The target is small ribosomal subunit protein bS6 from Lentisphaerota.

Target sequence: MKKYEAVFILDIRRTDDEGAAFCKEFSELIASLGGTLESTTPMGRRQFTYEIDKRKAGIYFDFVFELETAKVKDIKEKYKLDERILRNLIVIYDRPAATENAPVALNME

Starting antibody Fv, with each chain numbered sequentially: VH: QVQLVQSGAEVKKPGASVKVSCKASGYKIENYAMNWMRQAPGQGLEWMGWISPFFIMATYADKFQGRVTFTLDTSISTAYMELSRLRSDDTAVYYCARKLGAALIGPLLYWGQGTLVTVSS VL: DVVMTQSPLSLPVTLGQPASISCRSSQSVLNSNGKNRLHWYLQKPGQSPQLLIYLASNRYSGVPDRFSGSGSGTDFTLKISRVEAEDVGVYYCMQDLHTPTTFGQGTKLEIK

Folding the sequences together gives this model.
């Protein structure tokens, strides 16, 4: 299990619910792969510096989730040909594991 | 370890330009937005904008629009901020910073050490 | 632009005493996901800013539990339960929901 971050840019022409259905589908996918969706951050509609596939804007979402590394490819395969998506990126989330050893008062739970 | 190391202090005359570098290590700069801030002596922090290579986007605060340009050289993992037509009130420490995550919004976590730019006649 | 207003701008405090810093935004910084896009930084003398609190109330790793953040929408507070000498510096709030990203003016904390 590692923590990952996925960023998606949705096509405004194929997204008539501000991405609500997409977010639900993503949550269900993470759960079906045995992962845990930690957060969803809508970033709203944003203008591009130049056109992507003749679009001047997209709808942005950020997801933070835990998943087994072997399953990350299943996410990529799921969305590989999805026409709702202009771009996406999946990276390891920069969570310092060593920070759990922070001063005793900070880490006492 | 994510680390941001900036170029050294510079002294410029009014009307000149300055280009500050920010060399990143410990991550792929093409995957994360690079933010730029400045801080005039004895003053607060001011956001100048950001550049995101993955999303091929650059956003400049209105105050700097037309005078500032952000660029990247991914082959040497280095971001650049160039400010033109310098004025004495551009004297400040300039910072690059990367966010906690890859999202376009997020807390600024990793900061460069700062670059003092002095504009004097 | 969303204006972030801090008070006080100067905060002399006796060692071991509590301190409180207010930050108000001219527009709500509450995102549609229920998270307040409000962060707190400490800039110690001669250093770059460091993250203390993110999303209004979450302490970043390594930050002492004497620091706490609270508030929602437009009104936010950073509290230090017992000020120590290492807490000296300038505190900034920042919002990143609205473009441009904006900071408060800063609150200079000093030991008197």
């Amino acid at each position: 299990m590692k923590k990952y971050e996925a960023v998606f840019i949705l096509d405004i022409r194929r997204t008539d619910d501000e991405g609500a259905a997409f977010c639900k589908e993503f949550s269900e996918l993470i759960a079906s792969l045995g992962g845990t969706l930690e957060s969803t951050t809508p970033m709203g509609r944003r203008q591009f510096t130049y056109e992507i596939d003749k679009r001047k804007a997209g709808i942005y979402f950020d997801f933070v989730f835990e998943l087994e590394t072997a399953k990350v490819k299943d996410i990529k395969e799921k969305y590989k040909l999805d026409e709702r998506i202009l771009r996406n990126l999946i990276v390891i989330y920069d969570r310092p594991a060593a920070t759990e050893n922070a001063p005793v008062a900070l880490n006492m739970e | 370890q994510v680390q941001l190391v900036q170029s050294g202090a510079e002294v410029k005359k009014p009307g000149a330009s300055v280009k500050v570098s920010c060399k990143a290590s410990g991550y792929k700069i093409e995957n994360y937005a690079m933010n730029w801030m400045r801080q005039a002596p004895g003053q607060g922090l001011e956001w100048m904008g950001w550049i995101s290579p993955f999303f091929i986007m650059a956003t400049y605060a209105d105050k700097f629009q037309g005078r500032v340009t952000f660029t990247l050289d991914t082959s040497i993992s280095t971001a650049y901020m160039e400010l033109s037509r310098l004025r004495s009130d551009d004297t400040a420490v300039y910072y690059c910073a990367r966010k906690l995550g890859a999202a376009l919004i997020g807390p600024l976590l990793y900061w460069g050490q700062g670059t003092l730019v002095t504009v004097s006649s | 632009d969303v204006v972030m207003t801090q008070s006080p701008l100067s905060l002399p405090v006796t060692l071991g005493q509590p301190a409180s810093i207010s930050c108000r935004s001219s527009q709500s910084v509450l995102n549609s996901n229920g998270k307040n896009r409000l962060h707190w930084y400490l800039q110690k003398p001669g250093q770059s800013p460091q993250l203390l609190i993110y999303l209004a109330s979450n302490r970043y790793s390594g930050v002492p539990d004497r620091f706490s953040g609270s508030g929602s929408g437009t009104d936010f507070t950073l509290k230090i339960s017992r000020v120590e000498a290492e807490d000296v510096g300038v505190y900034y709030c920042m919002q990143d929901l609205h473009t441009p990203t904006t900071f408060g003016q800063g609150t200079k904390l000093e030991i008197k």

All structures and binding effects described here are computed estimates, and none has been tested experimentally.

## Step 1: heavy 102 and light 61

Predicted affinity after changing A to H at heavy position 102 and S to T at light position 61 turns out lower. Heavy A102 makes a backbone hydrogen bond to target E5, while light S61 has no stable contact. The variant cannot be placed reliably, so crowding by histidine is only a possibility.

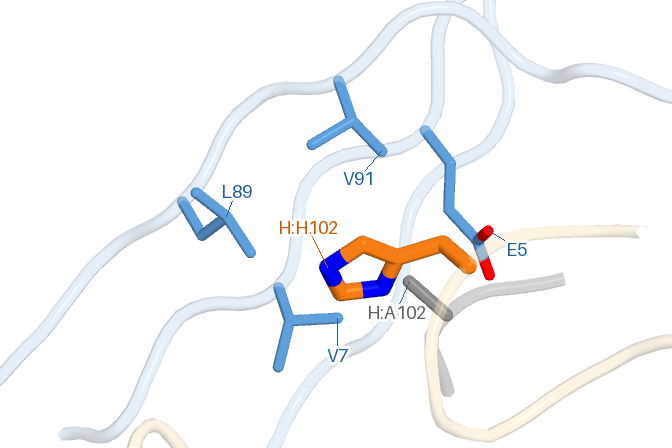
Heavy A to H at 102 near target E5, V7, L89 and V91, with the old side chain gray, the new orange and the target blue. Each close-up shows one of several predicted models, with close polar atoms joined by dashes; the text goes by what most predictions agree on, which may be fewer bonds.

## Step 2: light 31

Changing N to D at light position 31 is predicted to be binding-neutral. The asparagine only grazes target T41 and P42, so little seems lost when aspartate makes no lasting contact. The starting design remains the parent sequence.

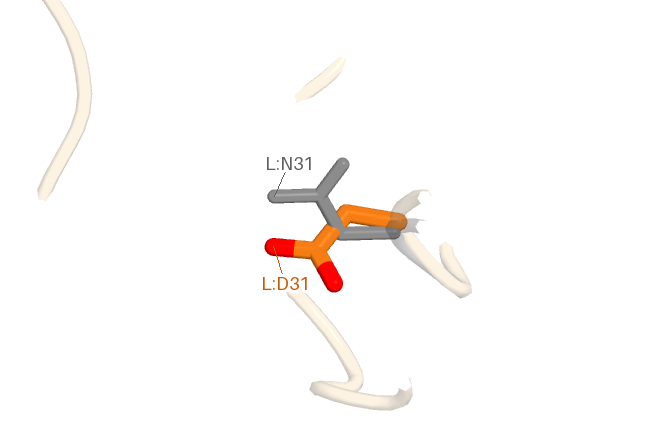
Light N to D at 31, with no target residue close enough to draw.

## Step 3: heavy 98

The variant carrying R to Y at heavy position 98 underperforms the parent sequence in modeled binding. Arginine forms a salt bridge with target D94, which neutral tyrosine cannot replace. That is a plausible cause, although the new arrangement is uncertain.

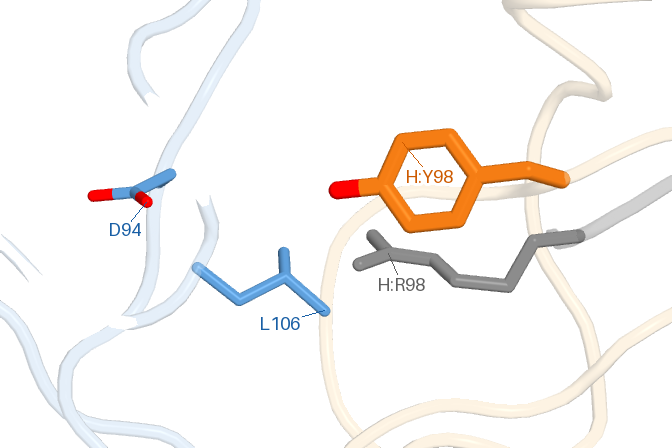
Heavy R to Y at 98, with target D94 and L106.

## Step 4: heavy 32 and 55

Computed affinity following Y to W at heavy position 32 and F to Y at heavy position 55 is far lower. Heavy Y32 brushes target V91, I92 and D94, while heavy F55 rests against target V7 and Y60. Both replacements add bulk, but without a dependable structure neither can be blamed.

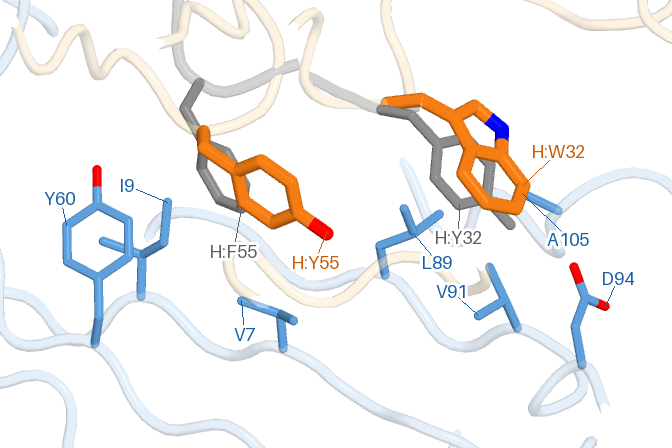
Heavy Y to W at 32 and F to Y at 55, with target V7, Y60, V91 and D94.

## Step 5: heavy 55 and 104

Changing F to Q at heavy position 55 and L to M at heavy position 104 hinders predicted binding. Both original residues touch target Y60, and the leucine also meets target M43. Polar glutamine and flexible methionine may suit this hydrophobic patch less well, though their placement is unresolved.

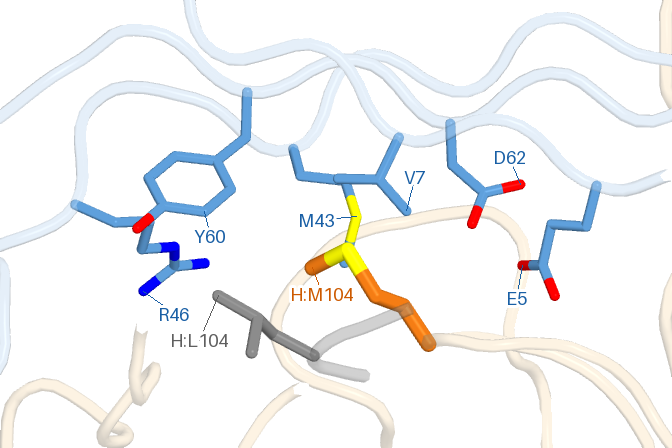
Heavy L to M at 104, with target M43, R46 and Y60.

## Step 6: light 33 and 61

With N to Y at light position 33 and S to H at light position 61, the antibody is expected to bind less well than the parent sequence. Light N33 hydrogen-bonds to the target T40 backbone and lies against target P42, whereas light S61 has no regular partner. Tyrosine might disrupt that bond, but no reliable complex emerges.

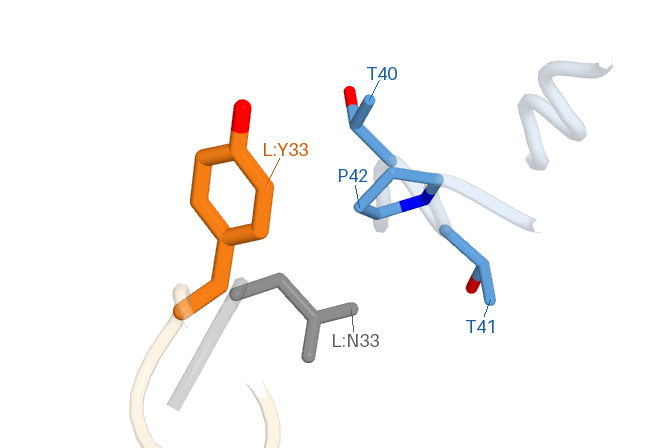
Light N to Y at 33, overlaid on the earlier pose beside target T40, T41 and P42.

## Step 7: heavy 100 and light 37

Predicted affinity following L to F at heavy position 100 and R to S at light position 37 turns out much higher. Leucine touches target Y93, and phenylalanine extends this to R95 and P96. Light R37 skims target T41, while serine stays clear. Either broader packing or removal of a bulky, charged side chain could help. Both changes enter the parent sequence.

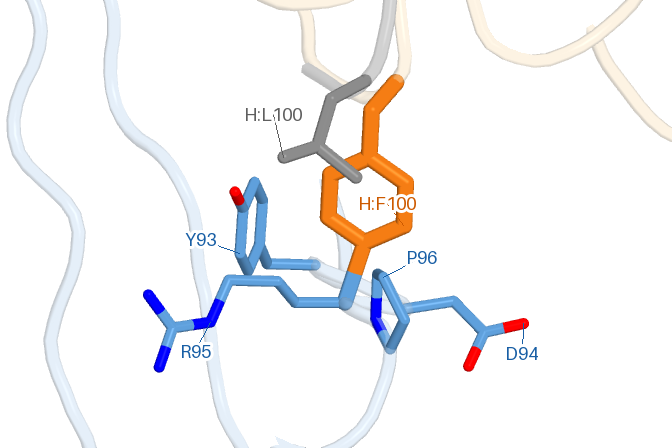
Heavy L to F at 100, with target Y93, R95 and P96.

## Step 8: heavy 55

Changing F to A at heavy position 55 helps modeled binding and is carried forward. The ring's contacts with target V7 and Y60 disappear, but the backbone hydrogen bond to Y60 survives. The antibody shifts, suggesting that a smaller side chain lets it settle more comfortably.

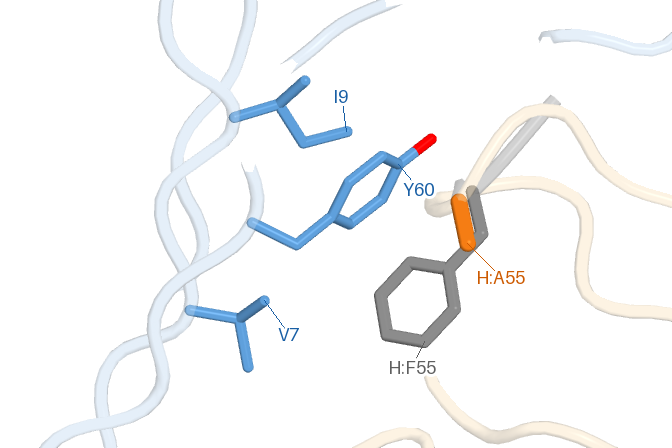
Heavy F to A at 55, with target V7, I9 and Y60.

## Step 9: heavy 100

The variant carrying F to Y at heavy position 100 roughly matches the parent sequence in predicted binding. In the current pose either ring leans on target Y93, and the hydroxyl adds no evident interaction. Phenylalanine stays.

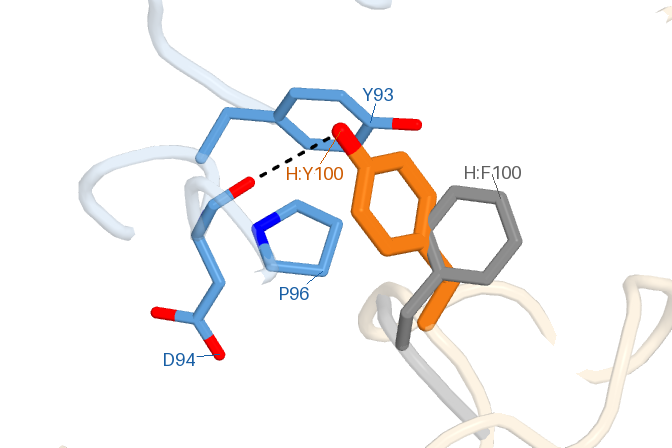
Heavy F to Y at 100, with target Y93, D94 and P96.

## Step 10: light 31 and 33

Computed affinity following N to D at light position 31 and N to S at light position 33 falls sharply. Light N31 now hydrogen-bonds to the target P42 backbone, and aspartate loses this bond. Serine keeps the bond to target T40 but trades contact with P42 for S39 as the antibody moves. The previously neutral aspartate may cost more in this setting, though its effect is not isolated.

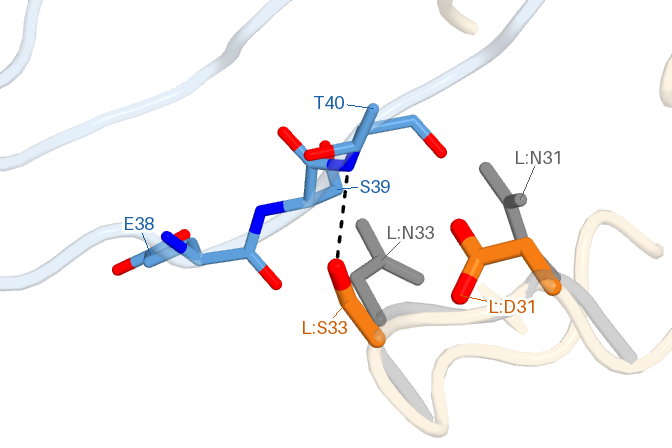
Light N to D at 31 and N to S at 33, with target E38, S39 and T40.

## Step 11: heavy 102

Changing A to K at heavy position 102 greatly hinders predicted binding. Alanine's backbone bonds to target E5, and lysine might seem a natural partner for that acid. The variant has no trustworthy placement, however, perhaps because a long side chain lacks room.

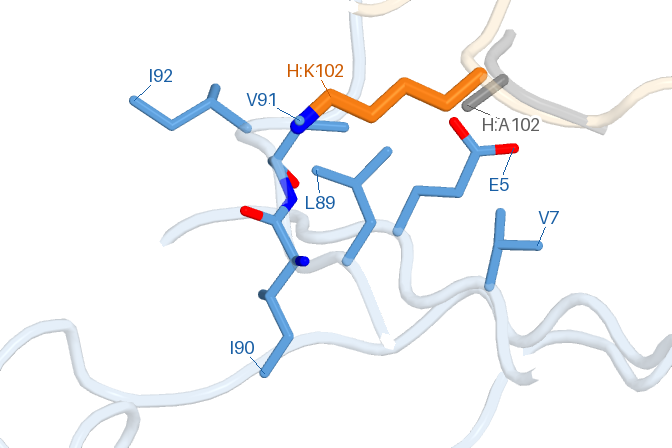
Heavy A to K at 102, overlaid on the earlier pose near target E5, L89 and V91.

## Step 12: heavy 53 and 100

With P to Q at heavy position 53 and F to L at heavy position 100, the antibody outperforms the parent sequence in modeled binding. Glutamine preserves the backbone bond to target R87, and leucine reaches target R95 as well as Y93. The pose adjusts, bringing heavy A55 against target Y60. Removing proline may relax the loop, but neither change is tested alone. Both are kept.

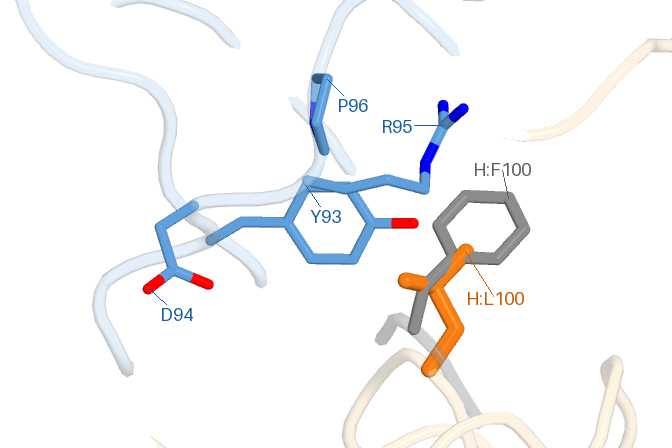
Heavy F to L at 100, with target Y93, R95 and P96.

## Step 13: heavy 103

Predicted affinity following A to H at heavy position 103 is far lower. Histidine replaces alanine's backbone bond to target E5 with another hydrogen bond, retains target D62 and adds V7 and M43. Meanwhile heavy I105 loses target T41, and light N31 loses its bond to target P42. The ring appears to gain contacts at its neighbors' expense.

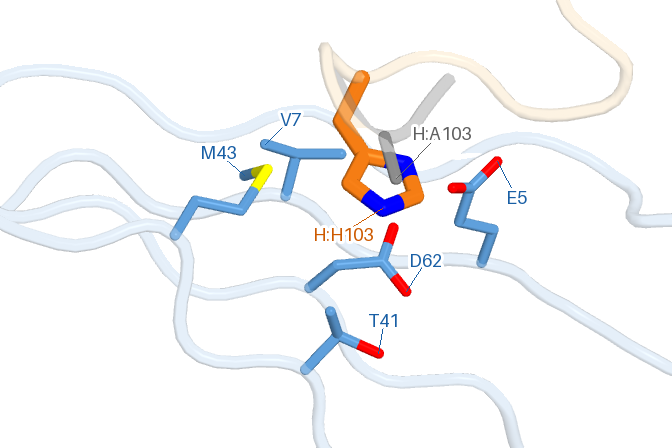
Heavy A to H at 103, with target E5, V7, M43 and D62.

## Step 14: heavy 110

Changing Y to F at heavy position 110 is computed to be binding-neutral. Although the pose shifts, neither ring consistently engages the target, so the hydroxyl seems dispensable. The parent sequence keeps tyrosine.

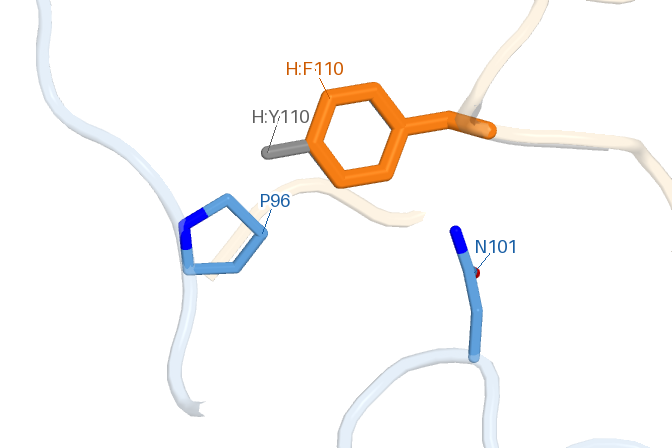
Heavy Y to F at 110, with target P96 and N101.

## Step 15: heavy 57 and 102

The variant carrying M to I at heavy position 57 and A to K at heavy position 102 falls far short of the parent sequence in predicted binding. Isoleucine retains contact with target R46 and adds Y60. Lysine keeps the backbone bond to target E5 and presses against E5, L89 and V91. However, the antibody moves, separating heavy Q53 from target R87 and heavy F54 from target I9. Given step 11, lysine is the likelier cause.

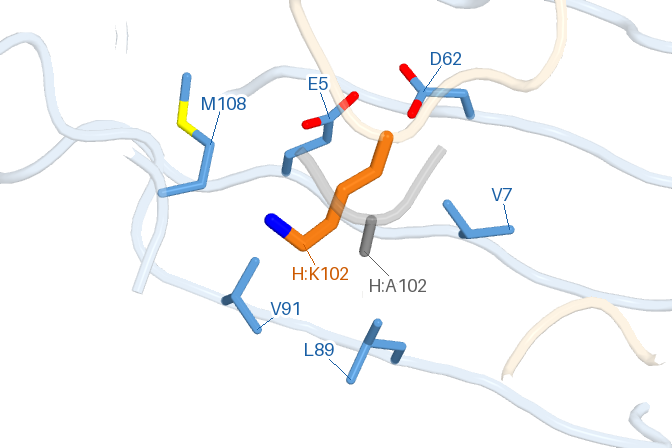
Heavy A to K at 102, with target E5, L89 and V91.

## Step 16: heavy 100 and 102

Modeled affinity following L to Y at heavy position 100 and A to K at heavy position 102 turns out much lower. The original residues engage target Y93, R95 and E5, but the new contacts cannot be assigned. Since tyrosine is tolerated in step 9, suspicion again falls on lysine.

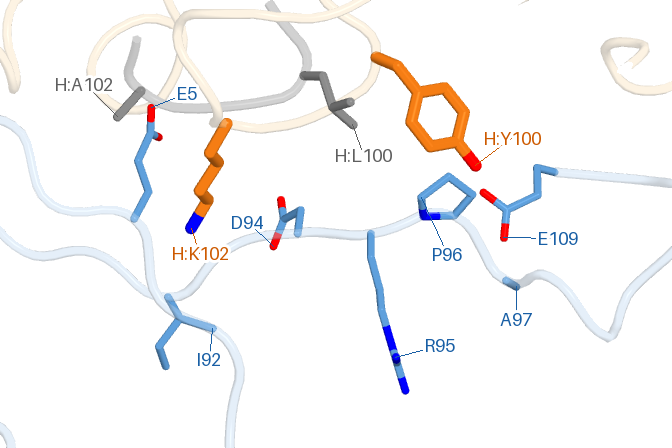
Heavy L to Y at 100 and A to K at 102, with target E5, D94, R95 and P96.

## Step 17: heavy 100

Changing L to W at heavy position 100 leaves predicted binding about the same. Tryptophan keeps target Y93, exchanges R95 for P96 and hydrogen-bonds to the D94 backbone. These gains and losses seem to cancel, and leucine stays.

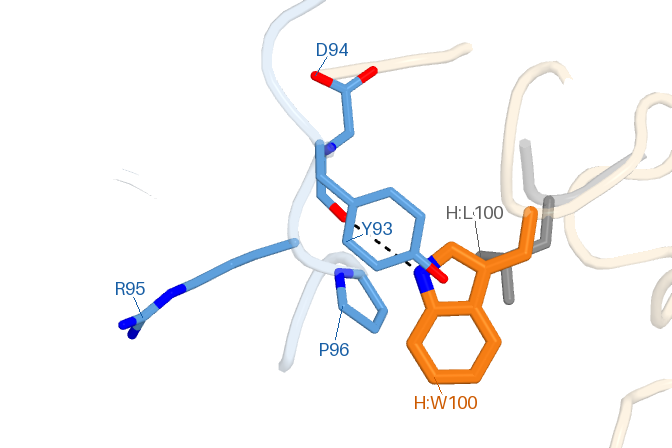
Heavy L to W at 100, with target Y93, D94, R95 and P96.

## The resulting design

The best design comes from step 12 and is predicted to bind far better than the start. It carries P to Q at heavy position 53, F to A at heavy position 55 and R to S at light position 37.

Final sequence: VH: QVQLVQSGAEVKKPGASVKVSCKASGYKIENYAMNWMRQAPGQGLEWMGWISQFAIMATYADKFQGRVTFTLDTSISTAYMELSRLRSDDTAVYYCARKLGAALIGPLLYWGQGTLVTVSS VL: DVVMTQSPLSLPVTLGQPASISCRSSQSVLNSNGKNSLHWYLQKPGQSPQLLIYLASNRYSGVPDRFSGSGSGTDFTLKISRVEAEDVGVYYCMQDLHTPTTFGQGTKLEIK

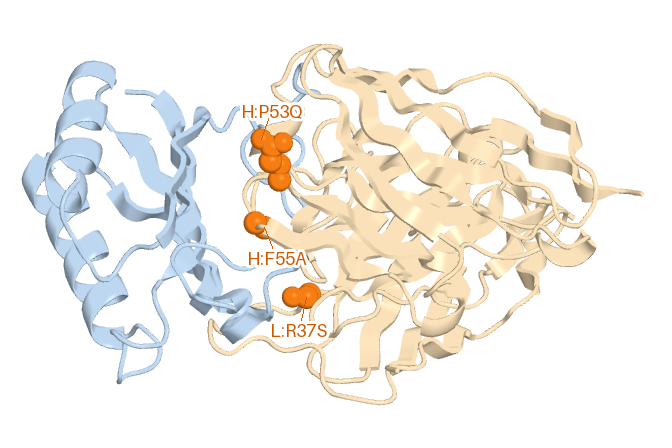
The final complex, with the target pale blue, the antibody pale orange and side chains that differ from the start as orange spheres.

The predictions favor hydrophobic side chains across the target's strands and adjoining loops. Heavy F54 covers target V7, I9 and L89, heavy I56 meets target F48, Y50 and I52, and heavy L104 and I105 share target M43. Backbone hydrogen bonds tie the heavy loops to target E5, T49, Y60 and R87, while light N31 and N33 bond to the target backbone at P42 and T40.

They also favor alanine at heavy 55, 102 and 103, whereas heavy 100 accepts leucine or an aromatic ring beside target Y93. Heavy Q53 and light S37 are supported only as parts of paired changes. The models argue against bulky residues at heavy 102 or 103, giving up heavy R98 for tyrosine, and replacing both light asparagines together.